Side-chain swaps in a nanobody against an Enterococcus PTS EIIA domain

The target is a PTS EIIA type-2 domain-containing protein from Enterococcus: MELISKELIDLNQSCSSKQEVFEQAAAIAFQHGRITDQEKVVEGLFQREAQTSTGMIDGFAIPHTQNEAVKVPSIIILRNAADIEWETMDDSNVRFVLAILIPKQAENNLHLKILSAISRKLMDERYRKFLLAAESRTEVVDLLEGIS

The starting nanobody, numbered sequentially along the chain: QVQLVESGGGSVQAGGSLRLSCAASGRTSNIQAMAWFRQAPGKERENVAVIDLRSNTTYYAESVKGRFTISRDNAKNTVYLQMNSLKPEDTAVYYCAAARWLSWGGQPILMPFYWGQGTQVTVSS

Computed backbone of the complex, before any changes:
Amino acid sequence: MELISKELIDLNQSCSSKQEVFEQAAAIAFQHGRITDQEKVVEGLFQREAQTSTGMIDGFAIPHTQNEAVKVPSIIILRNAADIEWETMDDSNVRFVLAILIPKQAENNLHLKILSAISRKLMDERYRKFLLAAESRTEVVDLLEGIS
Amino acid sequence: QVQLVESGGGSVQAGGSLRLSCAASGRTSNIQAMAWFRQAPGKERENVAVIDLRSNTTYYAESVKGRFTISRDNAKNTVYLQMNSLKPEDTAVYYCAAARWLSWGGQPILMPFYWGQGTQVTVSS
């Protein structure tokens, strides 16, 4: 199973809160066999978020959890139609979410490698603009190529 | 918001030195680290040096360790990159960045959230 795939991408979400975003991310992951327990994944995402916000800049957030309920490393990608209130580095609200789900028994530093790779892409304003404007899930997969 | 203005770029012969400056202004209270990045034509932007603003701890890419020094002037909200023993491979646009740390299970990741306009450094053979 690939870390990033079209089945894990929804570009037309209408969530109204961080809670709904985490629930939708877990539901997608569950539907596609990536996790065994939606409530544990949502709880893990909130527990990590409570340490420090994962809101970035320009409407992006990268919530993440290393969790016993995760079977396969997965990135769940949600683009929301409306702004979601989220504490961010630049005081923007969130529209684009990359939820990173890592098994508890993953190899050392896999979670850091994935987070670093995503962060490198998101440092580039061009990639952020392309992701926000993407018209297909295939486009999103192509833009994120190289994240392993 | 934060504005970052770089200066000090230019052309120099291999073995020479340059000193870059980055002046930060605006809402600077949320900045945890200042960093220099560089981007050569056709390549990805790469981190060169970081200074943590609480501890003054510095970090360097292996390719510049021992040749480059990052420092700061707290009174002026200014960060410097002293570049010695320059090589043609150091040719790039150099960017100042304001960043914070993102931690997940120990080892922190530098997360830039504002960038300067960049200053060109060219090192001739």

All structures here, and every gain, loss or tie in binding, were computed rather than measured.

The first mutant, I109F in CDR3, was predicted to impair binding relative to the starting design, which stayed the reference. The isoleucine had rested against L112, L115 and S116 on a target helix. The mutant could not be placed reliably, perhaps because a rigid ring was too bulky for that surface.

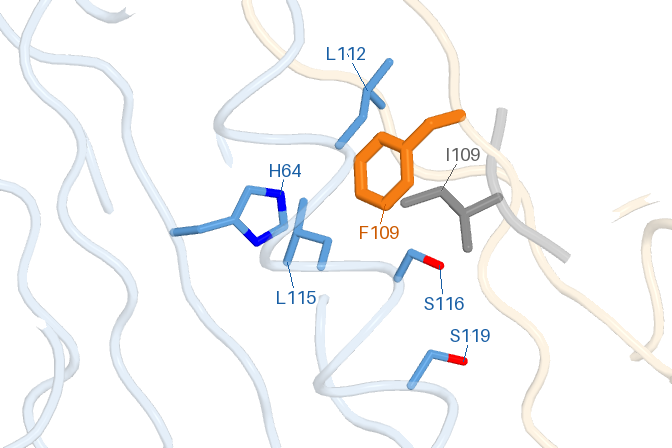
Binder I109F near target L112, L115 and S116, with the old side chain gray, the new one orange and target residues blue. Dashes in these pictures mark polar contacts in a single prediction; the text counts only contacts that most of the models share.

The CDR3 combination R100A, S103T, I109V and P112F was inferior by the score. In the reference, R100 hydrogen-bonded to the target's S53 backbone and lay against its M89, the S103 backbone bonded to target R48, and P112 touched target M123. With four swaps and no dependable model, the cause stayed open.

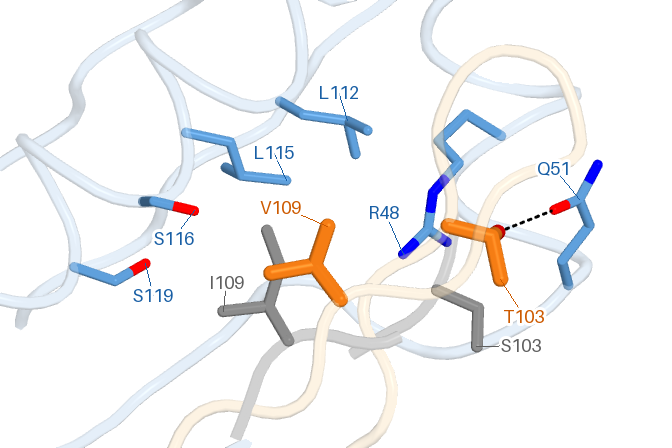
Binder I109V and S103T near target R48, L112, L115 and S116.

R27H in CDR1, with R100Q, I109V and F113Y in CDR3, was predicted to be neutral and was not kept. H27 replaced a salt bridge to target D91 with a hydrogen bond, and binder N30 also bonded to D91. Q100 preserved the arginine's contacts, V109 held target L112 and L115 but not S116, and Y113 still lay on target I57 and M89. Most of the original jobs were still being done, which may explain the tie.

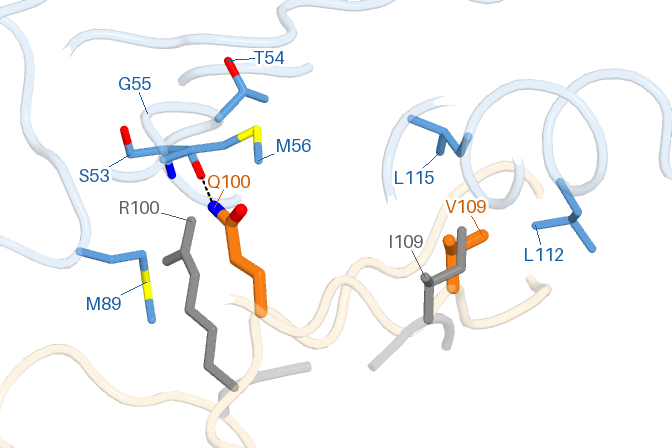
Binder R100Q and I109V near target S53, M89, L112 and L115.

With M111D in CDR3, predicted binding was weaker. The methionine had sat against target M56, M89 and S119. No trustworthy pose emerged, but a short carboxylate would plausibly lose packing there and pay a price for shedding water.

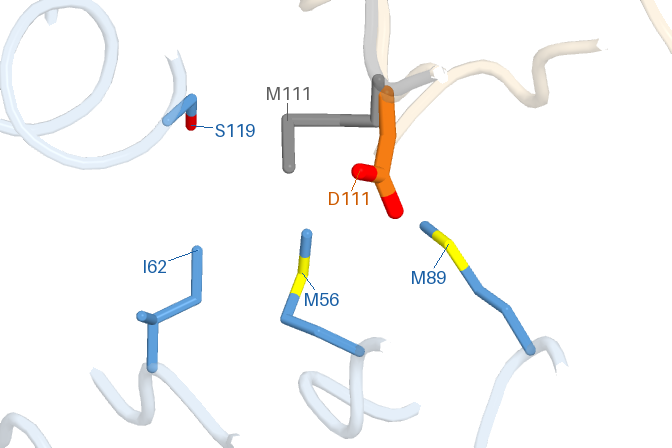
Binder M111D laid onto the earlier design's pose, near target M56, I62, M89 and S119.

F113S, also in CDR3, was predicted to be deleterious. The ring had covered target I57 and M89. The mutant's placement was uncertain, though a small polar serine would presumably leave that greasy patch bare.

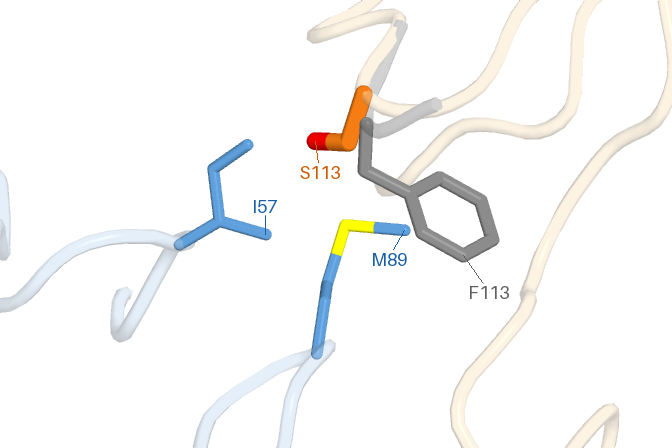
Binder F113S near target I57 and M89.

G105S in CDR3 was predicted to impair binding. The glycine only grazed target H111 and the mutant gave no reliable complex, so contacts offered little explanation. The loop may need glycine's small size or backbone freedom here.

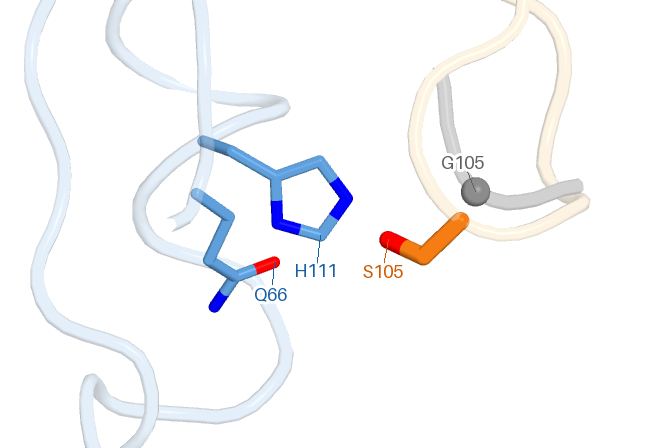
Binder G105S near target Q66 and H111.

N30K in CDR1 made predicted binding much stronger, and this mutant became the reference. The asparagine had no consistent partner. The lysine formed a salt bridge with target D91, hydrogen-bonded to the T88 backbone and leaned on M89. A long hydrocarbon stem with a positive tip seemed well matched to a loop offering both a methionine and an acid. The gain came even though binder R100 now sat near the like-charged target R48.

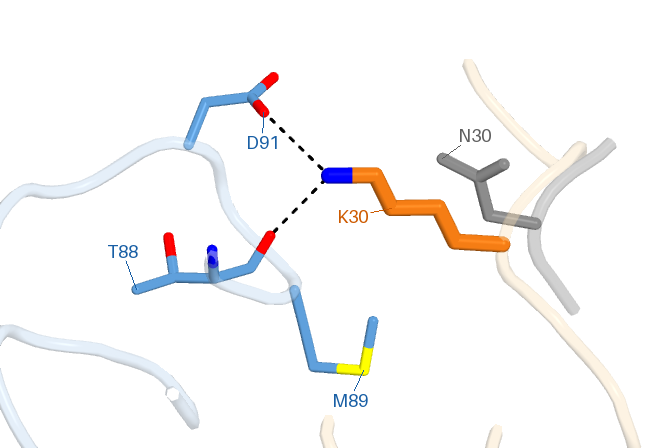
Binder N30K near target T88, M89 and D91.

K30Y, together with L102M, S103Q and F113Y in CDR3, was far inferior by the score and had no credible pose. Tyrosine could not reproduce the lysine's salt bridge, making it a natural suspect. However, L102's contact with target L115 and the loop around S103 might also have been disturbed.

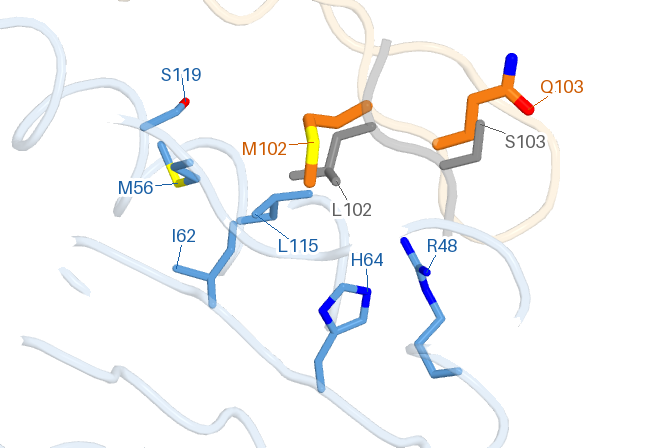
Binder L102M and S103Q near target R48, H64 and L115.

M111F in CDR3 was predicted to improve binding and was carried forward. In the reference, the methionine touched target M56 and S119. Phenylalanine kept both and added I57, L122 and M123, while binder L102 gained contact with M56. Alongside the aspartate result, this suggested a hydrophobic pocket with room for a larger nonpolar group.

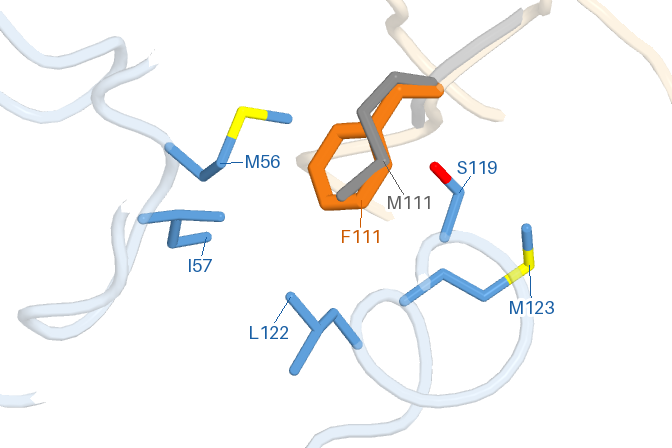
Binder M111F near target M56, I57, S119, L122 and M123.

The CDR3 pair A99G and Q107E was predicted to be beneficial and gave the next reference. Direct contacts did not explain it: G99 only brushed target M89, and E107 was as marginal at target L112 as the glutamine had been. Elsewhere, binder R100 gained a hydrogen bond to the target's G55 backbone, binder L102 reached target H64, and the binder L110 backbone bonded to target S119. Binder I109 lost target S116, and F111 lost target L122. The loop may have settled differently, but neither swap could be credited alone.

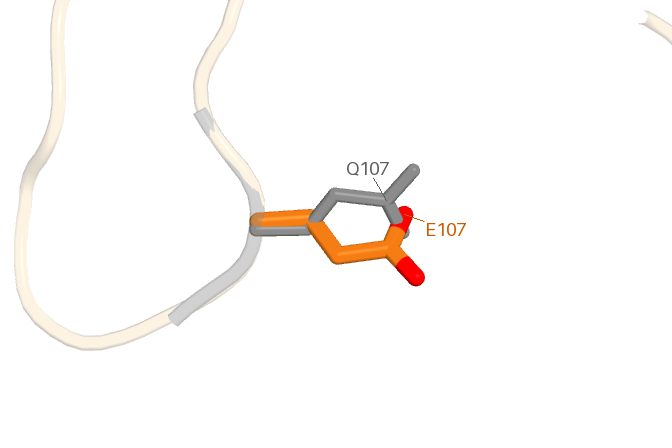
Binder Q107E, with no target residue close enough to be drawn.

For R100I, L102I, S103Y and F111S, all in CDR3, predicted binding was much weaker, and no pose could be trusted. Isoleucine could not make R100's hydrogen bonds to the target backbone at S53 and G55. Serine could hardly replace a ring that by now contacted target M56, I62, L115, I118 and S119. Either loss could have mattered, as could the other two swaps.

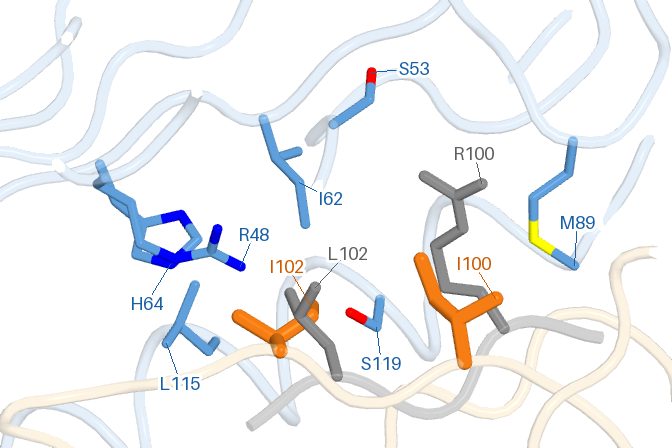
Binder L102I and R100I near target R48, S53, I62, H64, M89 and L115.

G105T in CDR3 was inferior by the score. Threonine hydrogen-bonded to target H111, as the glycine backbone did in the current reference, and binder I109 gained target L112. But binder L102 lost target H64 and L115, and binder W104 lost target I100. Since serine had also scored worse, a side chain here probably shifts the loop at its neighbors' expense.

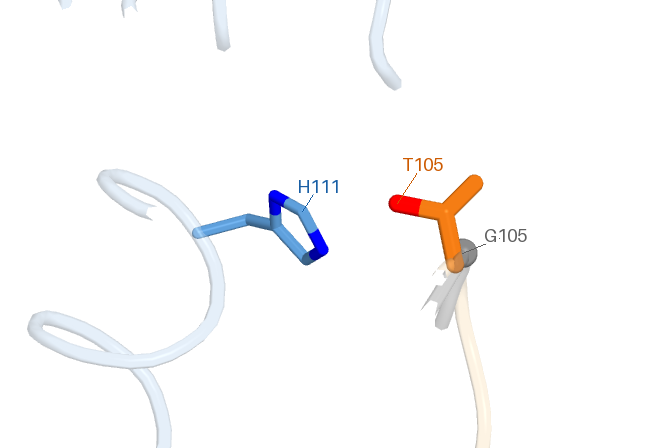
Binder G105T beside target H111.

The CDR3 set R100Q, L102I, I109V and L110F was superior by the score and became the reference. Q100 kept the bond to the target's G55 backbone and the packing on M56 and M89, but lost S53. Removing a positive charge near target R48 may have helped. Binder I102 traded target H64 for I62 while holding L115, V109 stayed on L115, and F110 retained the backbone bond to target S119.

Around them, binder I31 and Y114 gained target M89 as F113 left it, and E107 settled on target L112. Binder W104 and G105 lost their backbone bonds to target H111. No single swap could claim the gain, especially as R100Q and I109V had been part of an earlier tie.

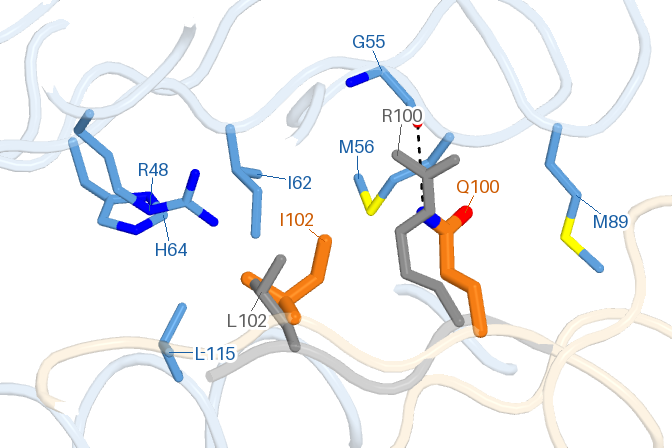
Binder L102I and R100Q near target G55, M56, I62, H64, M89 and L115.

R27V in CDR1 left predicted binding about the same and was not adopted. The salt bridge to target D91 disappeared, and valine found no steady partner. Binder F113 regained target M89, while Q100 lost its bond to target G55. R27 looked dispensable, possibly because K30 already paired with D91.

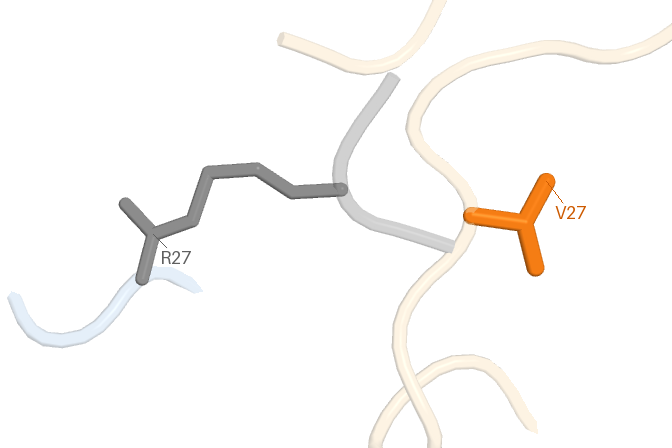
Binder R27V, with the old binder laid onto the new pose and no target residue close enough to be drawn.

F111Y in CDR3 was predicted to be strongly deleterious. It added only a hydroxyl to the ring that sat among target M56, I62, L115, I118 and S119, yet the complex could no longer be modelled with confidence. The pocket probably lacks the space or a hydrogen-bond partner for that group.

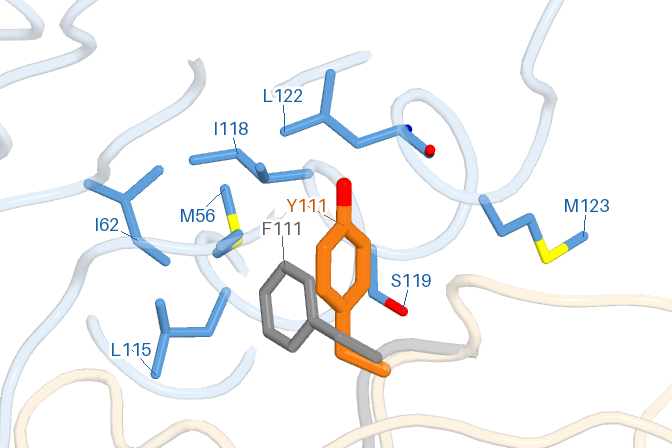
Binder F111Y laid onto the earlier design's pose, near target M56, I62, L115, I118 and S119.

R27E in CDR1, plus S103Q, E107D and P112R in CDR3, was predicted to impair binding severely. Without a reliable pose, the reasons were guesses. Glutamate could repel target D91, arginine would put a charge where proline met target M123, and the shorter aspartate might miss target L112. S103Q had also appeared in an earlier large drop, again with other swaps.

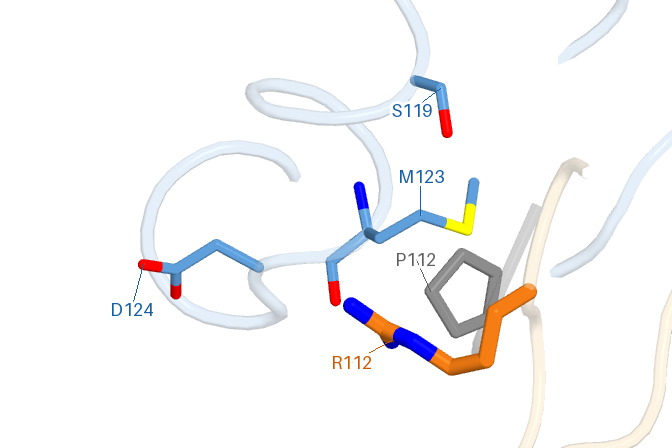
Binder P112R near target S119, M123 and D124.

With I31L in CDR1 and S103G, F111V and F113L in CDR3, predicted binding was far weaker. L31 nearly lost target M89, while G103 kept the backbone bond to target R48 and added one to H64. V111 reached only target S119 and M123, and L113 touched target I57 and M89 where the ring had covered M56, I57 and L122. Binder V109 gained target L112 and S116, but W104 lost target I100, I102 and L115. Shrinking both aromatics likely underfilled the hydrophobic surface, though the swaps were not separated.

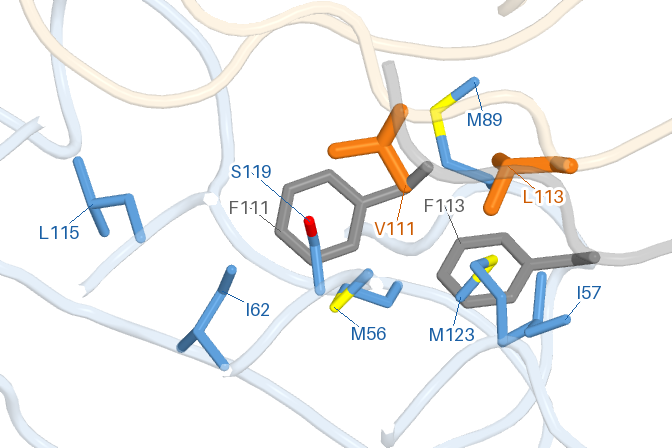
Binder F111V and F113L near target M56, I57, I62, M89, L115, S119 and M123.

The best design overall carried N30K, A99G, R100Q, L102I, Q107E, I109V, L110F and M111F. Its predicted binding was much stronger than the starting design's, and its interface was modelled with confidence.

Final sequence: QVQLVESGGGSVQAGGSLRLSCAASGRTSKIQAMAWFRQAPGKERENVAVIDLRSNTTYYAESVKGRFTISRDNAKNTVYLQMNSLKPEDTAVYYCAAGQWISWGGEPVFFPFYWGQGTQVTVSS

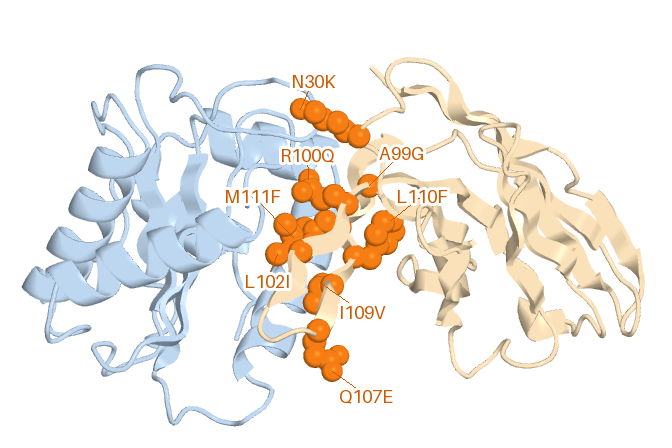
The whole final complex, with the target pale blue, the binder pale orange and the side chains that differ from the start as orange spheres.

Against this target, the predictions favor a hydrophobic CDR3 supported by a positive charge in CDR1. Binder position 111 did best as phenylalanine, facing target M56, I62, L115, I118 and S119, with an aromatic at 113 against target I57. Lysine at binder 30, engaging target T88, M89 and D91, gave the largest single-swap gain, whereas R27 was replaceable. Binder W104 was never varied, but it spanned target H64, T65, Q66, I100, I102, H111 and L115. Evidence from combined swaps favors aliphatic side chains at binder 102 and 109 against target L115, and a hydrogen-bond donor such as glutamine at binder 100.

On the binder, the predictions argue against polar groups at 111, even tyrosine's hydroxyl, against serine at 113, against a bulky ring at 109 and against replacing G105. Keeping S103 and P112 is the cautious choice, although neither was changed on its own.